User: A lysine on this target's helix lies against an acidic loop of a nanobody, and I want to understand the site around it. The target is the small ubiquitin-related modifier (SUMO) from Papaver.

Target sequence: MAGVTNVVKVEANKPDAVEPATHINVKIRSNGNVPEYSFRVKRSAPMKKLMDAYGEASKIDIRTIKFLFDGKLLKPVNTPDQLELEDGDEIQVVEGMIGG

Starting nanobody: QVQLVETGGGLVQPGGSLRLSCAASGFNIEDHRFGWARQVPGKGLEWVSYILDEDVEAYQDSVKGRFTISRDNAKSTVYLQMNSLKPEDTAVYYCATGPLSSIGYGVKYSWGQGTQVTVSS

Predicted structure:
């Protein structure tokens, strides 16, 4: 009798398992007078949402600041997954334009 | 017409819990963001927590881990669960809302009347 040939375990080929939490906690830090807040953000959501929430909470026009992770400028369209953010990571805020 | 009504405040001992409710009417709650602000005696108004949608929640560092904001769209209600309350949390708590389409600095908010929370032995 022909067996079931489509029983192939492919669980190890993608990190889309439910082991990772859907949300992560990140903290936004600043060296200046820019306020610090903690955020619970969905790994697949655009960073625009976090940036907007920070601007609302801190009463800062986010067009006057830049967000950095691991020295890299964060863009609003990036997601935490694309940036490889992990729970507990910190994002740096700097005032004004910087080269990256 | 946007209306927000806060309930759930009261007197509680340190270490206790309260759940604040913000009943919303006159608009589609799903198209709005919500926040809780508080006015501590002798201080100005400060944001405590925000919820944009299911993707982003924000908390002031002093309440992170103790307070949880949530919303129930079917009941048109936003909640603030406050655990491990401290005397420093004593304040009038206000619910606020604005359309998601208007998110950004300088956006007008609609506010509720406030509910008193008192943490004292």
């Amino acid at each position: 009798m022909a067996g079931v040939t489509n029983v192939v375990k492919v669980e190890a080929n993608k990190p889309d398992a439910v082991e990772p939490a859907t949300h992560i906690n990140v903290k936004i830090r600043s060296n200046g007078n820019v306020p610090e807040y903690s955020f619970r953000v969905k790994r697949s959501a655009p960073m625009k949402k976090l940036m907007d929430a920070y601007g609302e909470a801190s009463k800062i026009d986010i067009r006057t600041i830049k967000f950095l992770f691991d020295g890299k400028l964060l863009k609003p369209v990036n997601t935490p997954d694309q940036l490889e953010l992990e729970d507990g990571d910190e994002i740096q805020v700097v005032e004004g334009m910087i080269g990256g | 017409q946007v209306q927000l009504v806060e309930t759930g405040g009261g007197l509680v001992q340190p270490g206790g819990s309260l759940r604040l409710s913000c009943a919303a009417s006159g608009f589609n709650i799903e198209d709005h963001r919500f926040g809780w602000a508080r006015q501590v005696p002798g201080k100005g108004l400060e944001w405590v927590s925000y919820i944009l949608d299911e993707d982003v929640e924000a908390y002031q560092d002093s309440v992170k881990g103790r307070f949880t904001i949530s919303r129930d769209n079917a009941k048109s209600t936003v909640y603030l669960q406050m655990n491990s309350l401290k005397p420093e949390d004593t304040a009038v708590y206000y619910c606020a809302t604005g359309p998601l389409s208007s998110i950004g600095y300088g956006v007008k908010y609609s506010w509720g009347q406030g509910t008193q929370v008192t943490v004292s032995s």

Reply: That is the target's Lys49, with both chains numbered sequentially rather than by an antibody scheme. The binder's CDR2 loop touches it and pairs backbone to backbone with the target strand carrying Ser38, Arg40 and Lys42. CDR1 and CDR3 meet Glu56, farther along the target's helix. All structures and binding changes here are model predictions, not observations.

User: In CDR3, the binder's Gly104 makes a backbone hydrogen bond to the target's Glu56. What does G104L do?

Reply: It ranks worse than the starting design, and no reliable pose emerges. A glycine this close to the helix may leave little room for a side chain.

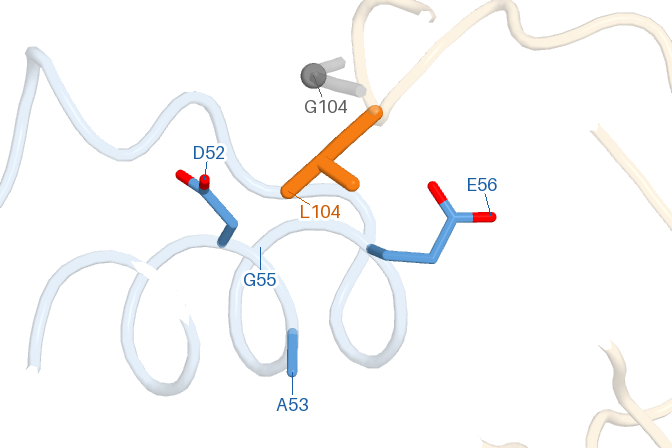
G104L near the target's Asp52, Ala53, Gly55 and Glu56, with the old side chain in gray, the new one in orange and target residues in blue. Dashes in these pictures mark polar contacts in a single prediction; the text counts only contacts that most of the models share.

User: The binder's Asp55, in CDR2, bonds to the backbone of the target's Lys42, rests against Ala45, and forms salt bridges with Lys42 and Lys49. How about D55F?

Reply: This mutant comes out far behind in the prediction, without a trustworthy pose. Phenylalanine offers two positively charged lysines no counter-charge, which is the likely cost.

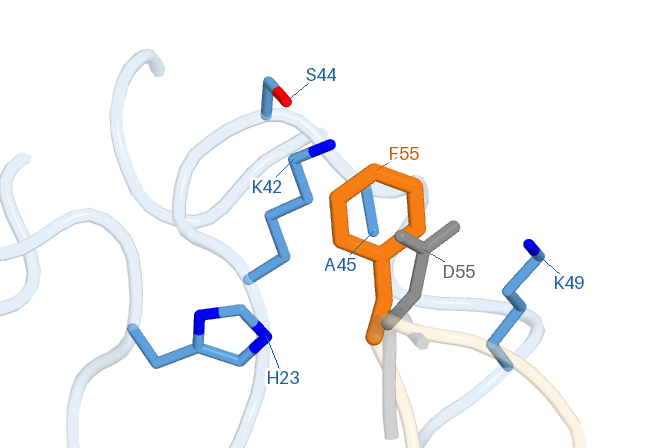
D55F laid onto the earlier pose, near the target's Lys42, Ala45 and Lys49.

User: The binder's Glu57 and Tyr59 pair with the target's backbone at Arg40 and Ser38, respectively, and Glu57 also forms a salt bridge with Arg40. What about E57Y+Y59V?

Reply: The pair is computed to be strongly unfavorable, and the binder's placement becomes uncertain. Losing the acid beside Arg40 could matter, but the two substitutions cannot be judged separately.

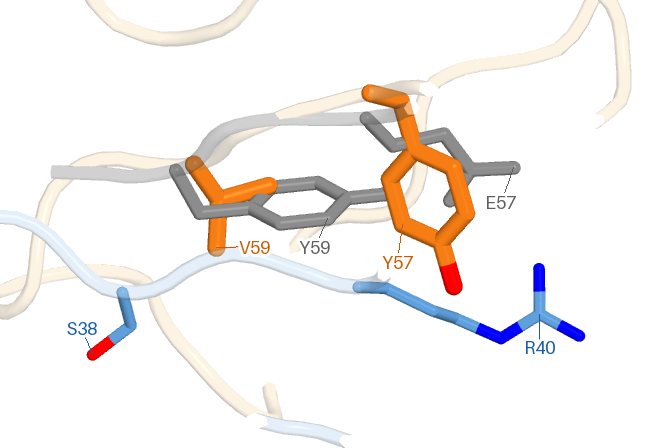
E57Y+Y59V laid onto the earlier pose, with the target's Ser38 and Arg40.

User: What if D55G removes the binder's side chain between those two target lysines altogether?

Reply: That ranks far worse, again with no dependable pose. Since both a large and a tiny neutral residue fare badly, the missing charge looks a better explanation than size.

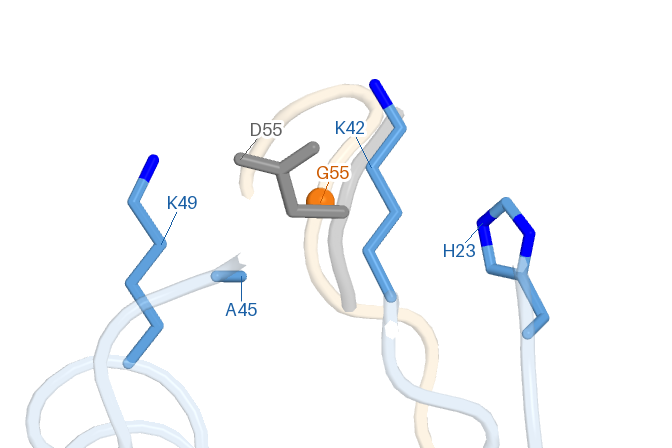
D55G with the target's His23, Lys42, Ala45 and Lys49.

User: And G104W, at the binder glycine whose backbone bonds to the target's Glu56?

Reply: It is predicted to be harmful, and the complex cannot be modelled with confidence. As with leucine, crowding is plausible, or the loop may need glycine's backbone freedom.

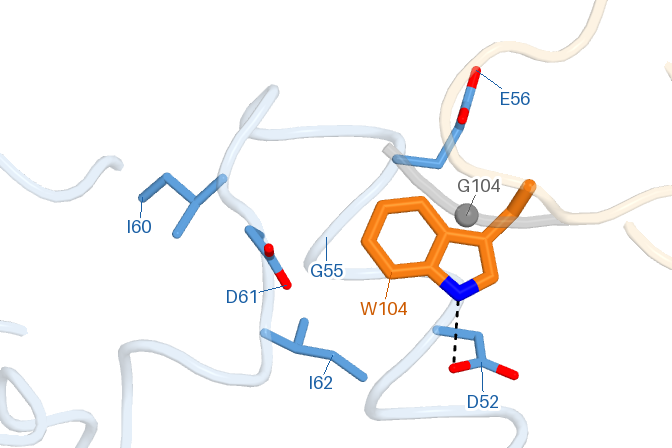
G104W near the target's Asp52, Glu56 and Ile60.

User: D55E+Y105V changes the binder's lysine-bridging aspartate and a CDR3 tyrosine lying against the target's Lys59, Ile60 and Asp61. How does it fare?

Reply: It falls far behind in the prediction and has no convincing pose. Glutamate keeps the charge but adds length, while valine gives up a broad aromatic surface. Either change, or both, could be responsible.

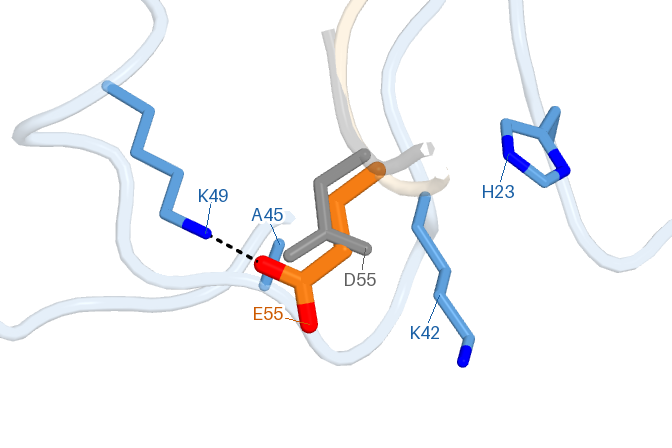
The D55E substitution of this pair, with the target's Lys42, Ala45 and Lys49.

User: The binder's Asp53 also forms a salt bridge with the target's Lys49. What happens with D53L?

Reply: The mutant ranks worse, and its pose is uncertain. Leucine is similar in shape but uncharged, suggesting that this second acid beside the lysine is useful too.

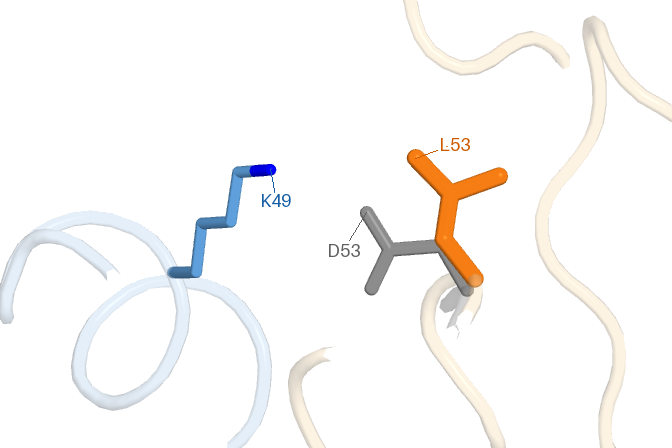
D53L beside the target's Lys49.

User: The binder's Tyr50, in CDR2, leans against the target's Glu56. What about Y50V?

Reply: This substitution is computed to be favorable, making it the best design so far. Val50 has no lasting contact with the target. The binder's Asp61 gains contact with the target's Glu36, while its Tyr105 loses the target's Lys59 and Ile60. These contacts do not explain the gain, though removing the ring may let the binder settle differently.

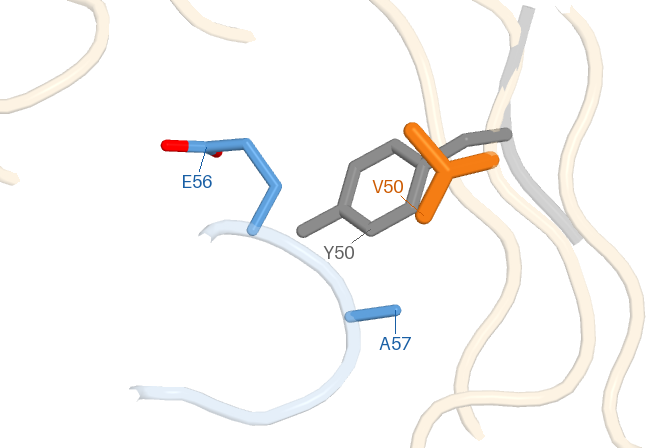
Y50V near the target's Glu56 and Ala57.

User: With Y50V kept, what does Y59I do? The binder's Tyr59 pairs with the backbone of the target's Ser38.

Reply: It ranks far better and is carried forward. Ile59 keeps the backbone bond and adds packing against Ser38. Nearby, the binder's Asp61 now touches the target's Tyr37 and its Lys64 hydrogen-bonds to Ser38, although its Leu52 loses the target's Lys49. Shedding the bulky ring may let this end of the paired strands fit more closely.

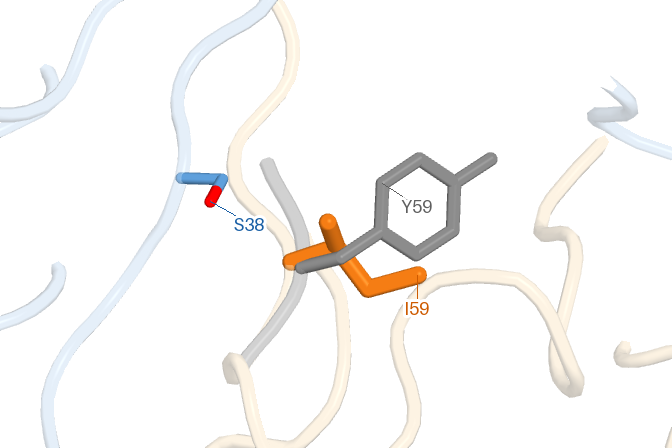
Y59I at the target's Ser38, with the old binder laid onto the new pose.

User: In that design, the binder's Asp55 still touches the target's Lys42 and Ala45 and has a salt bridge with Lys49. How does D55Y compare?

Reply: It is predicted to be very harmful. Tyr55 keeps the backbone bond and packs against all these residues, but the salt bridge is gone, and the binder's Ile59 and Lys64 lose side-chain contacts with the target's Ser38. Packing apparently cannot replace the charge.

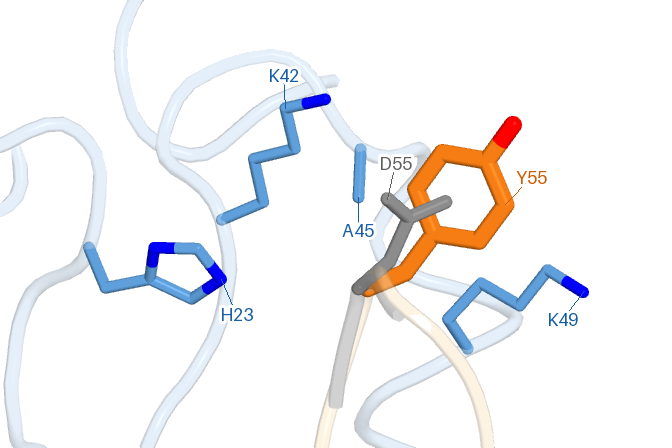
D55Y with the target's Lys42, Ala45 and Lys49.

User: Next door, the binder's Val56 touches the target's Lys49, Leu50 and Ala53. What about V56L?

Reply: It is predicted to be harmless, ranking about the same, and is not kept. Leu56 reaches the target's Phe39 and Val41 while giving up Ala53. The binder's Leu52 regains Lys49, and its Ile59 stops packing against Ser38. This hydrophobic groove between strand and helix seems to accept either side chain.

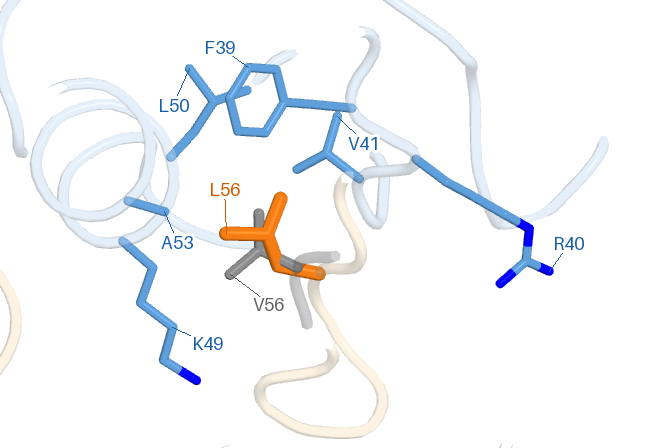
V56L among the target's Phe39, Val41, Lys49, Leu50 and Ala53.

User: The binder's Leu52 rests on Ala53 of the target's helix. What does L52Y do?

Reply: It comes out ahead in the prediction and joins Y50V and Y59I in the best design so far. Tyr52 still covers Ala53 and adds a hydrogen bond to the target's Glu56, though the binder's Asp55 packs less against Lys49. Tyrosine probably suits a spot where a small nonpolar residue borders an acid, offering a ring to one and a hydroxyl to the other.

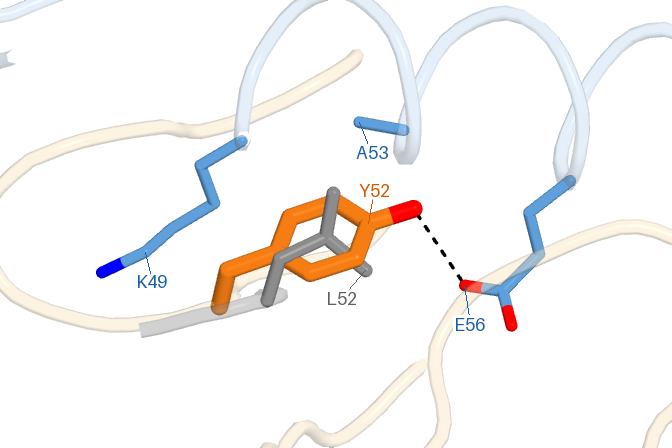
L52Y with the target's Lys49, Ala53 and Glu56.

User: The binder's Ile59 both packs against the target's Ser38 and bonds to its backbone. What about I59S?

Reply: The ranking is essentially unchanged, so isoleucine stays. Ser59 keeps the backbone bond and loses the packing. This suggests that the earlier gain came more from removing tyrosine than from isoleucine's own contact.

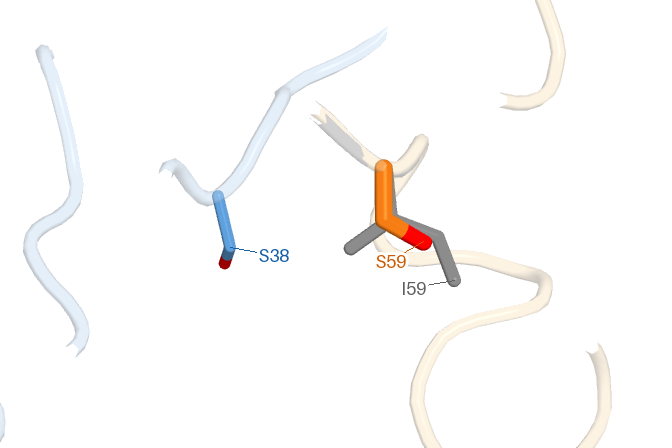
I59S beside the target's Ser38.

User: In CDR1, the binder's Arg33 forms a salt bridge with the target's Glu56, as its Asp55 does with Lys49. How does R33N+D55P fare?

Reply: It is computed to be highly unfavorable. Asn33 makes no steady contact, and Pro55 retains only the backbone bond to the target's Lys42. The binder's Ile103 and Gly104 also lose contacts with Glu56, although Tyr52 now packs against it. Removing both salt bridges is the likely cause, but their shares are unknown.

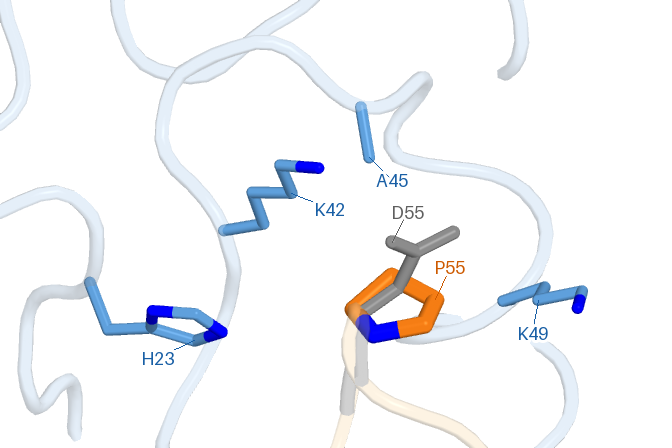
The D55P substitution of this pair, with the target's Lys42, Ala45 and Lys49.

User: What about D55E+V56L? At this stage, the binder's Asp55 meets the target's Lys42, Ala45 and Lys49, and its Val56 touches Lys49.

Reply: The mutant ranks better, and both substitutions are kept. Glu55 preserves the aspartate's contacts, including the Lys49 salt bridge, while Leu56 extends to the target's Phe39, Val41 and Leu50. Retained charge with a fuller groove is a plausible reason. Neither substitution gets sole credit, since V56L alone was neutral before Tyr52 arrived and D55E never appears alone.

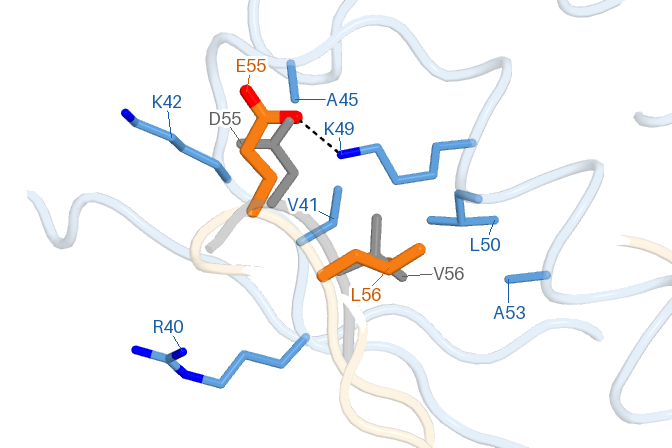
D55E+V56L with the target's Val41, Lys42, Ala45, Lys49 and Leu50.

User: In CDR3, the binder's Ile103 lies against the target's Lys49 and Asp52, and its Gly104 only grazes Asp52 and Glu56. What does I103H+G104H do?

Reply: It comes out behind in the prediction. Neither histidine holds a contact with the target. The binder's Arg33 and Asp53 lose packing against Glu56 and Lys49, respectively, though its Glu57 gains a salt bridge with the target's Arg40. This fits the other replacements of Gly104, but losing isoleucine may contribute too.

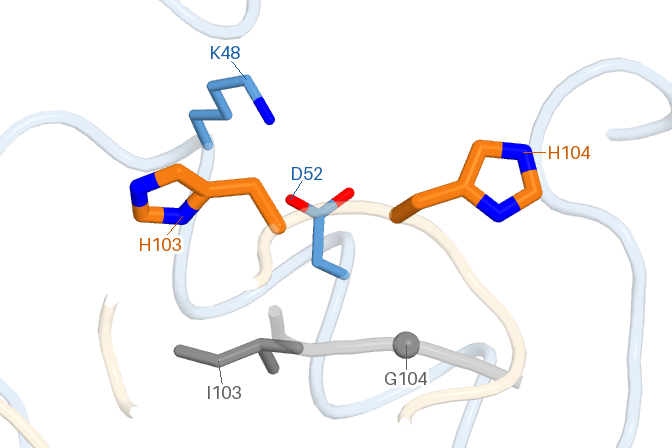
I103H+G104H near the target's Lys48 and Asp52, with the old binder laid onto the new pose.

User: Which design is best overall?

Reply: The one carrying Y50V+L52Y+D55E+V56L+Y59I. It ranks far better than the start, and its interface is predicted with confidence.

Final nanobody: QVQLVETGGGLVQPGGSLRLSCAASGFNIEDHRFGWARQVPGKGLEWVSVIYDEELEAIQDSVKGRFTISRDNAKSTVYLQMNSLKPEDTAVYYCATGPLSSIGYGVKYSWGQGTQVTVSS

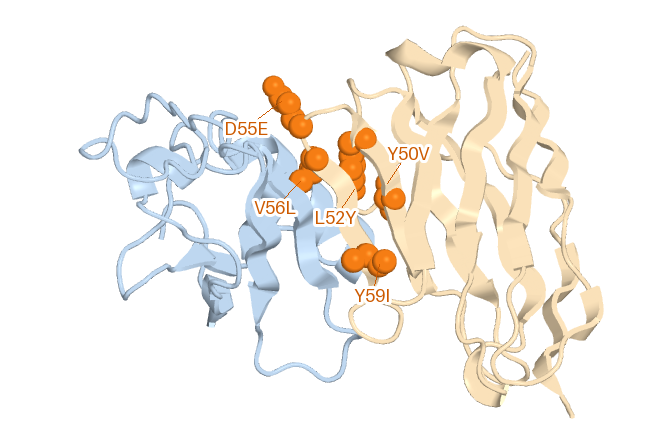
The whole final complex, with the target in pale blue, the binder in pale orange and side chains that differ from the start as orange spheres.

User: So what does this target want from a binder?

Reply: The predictions favor a CDR2 that pairs with the target's backbone at Ser38, Arg40 and Lys42 through binder positions 59, 57 and 55. They favor acids facing the target's Lys49: aspartate at binder position 53, and aspartate or, alongside Leu56, glutamate at 55. Position 56 suits an aliphatic side chain in the groove by the target's Phe39, Val41 and Leu50.

The target's Glu56 is met by the binder's Arg33, Tyr109 and Tyr52, though only Tyr52 is tested on its own. Smaller residues are preferred to tyrosine at binder positions 50 and 59, with isoleucine and serine about equal at 59.

The changes to avoid are neutral residues at binder position 55, loss of the acid at 53, and bulky replacements for Gly104. The binder's Glu57, Ile103 and Tyr105 are prudent to keep, although the evidence for them comes only from double mutants.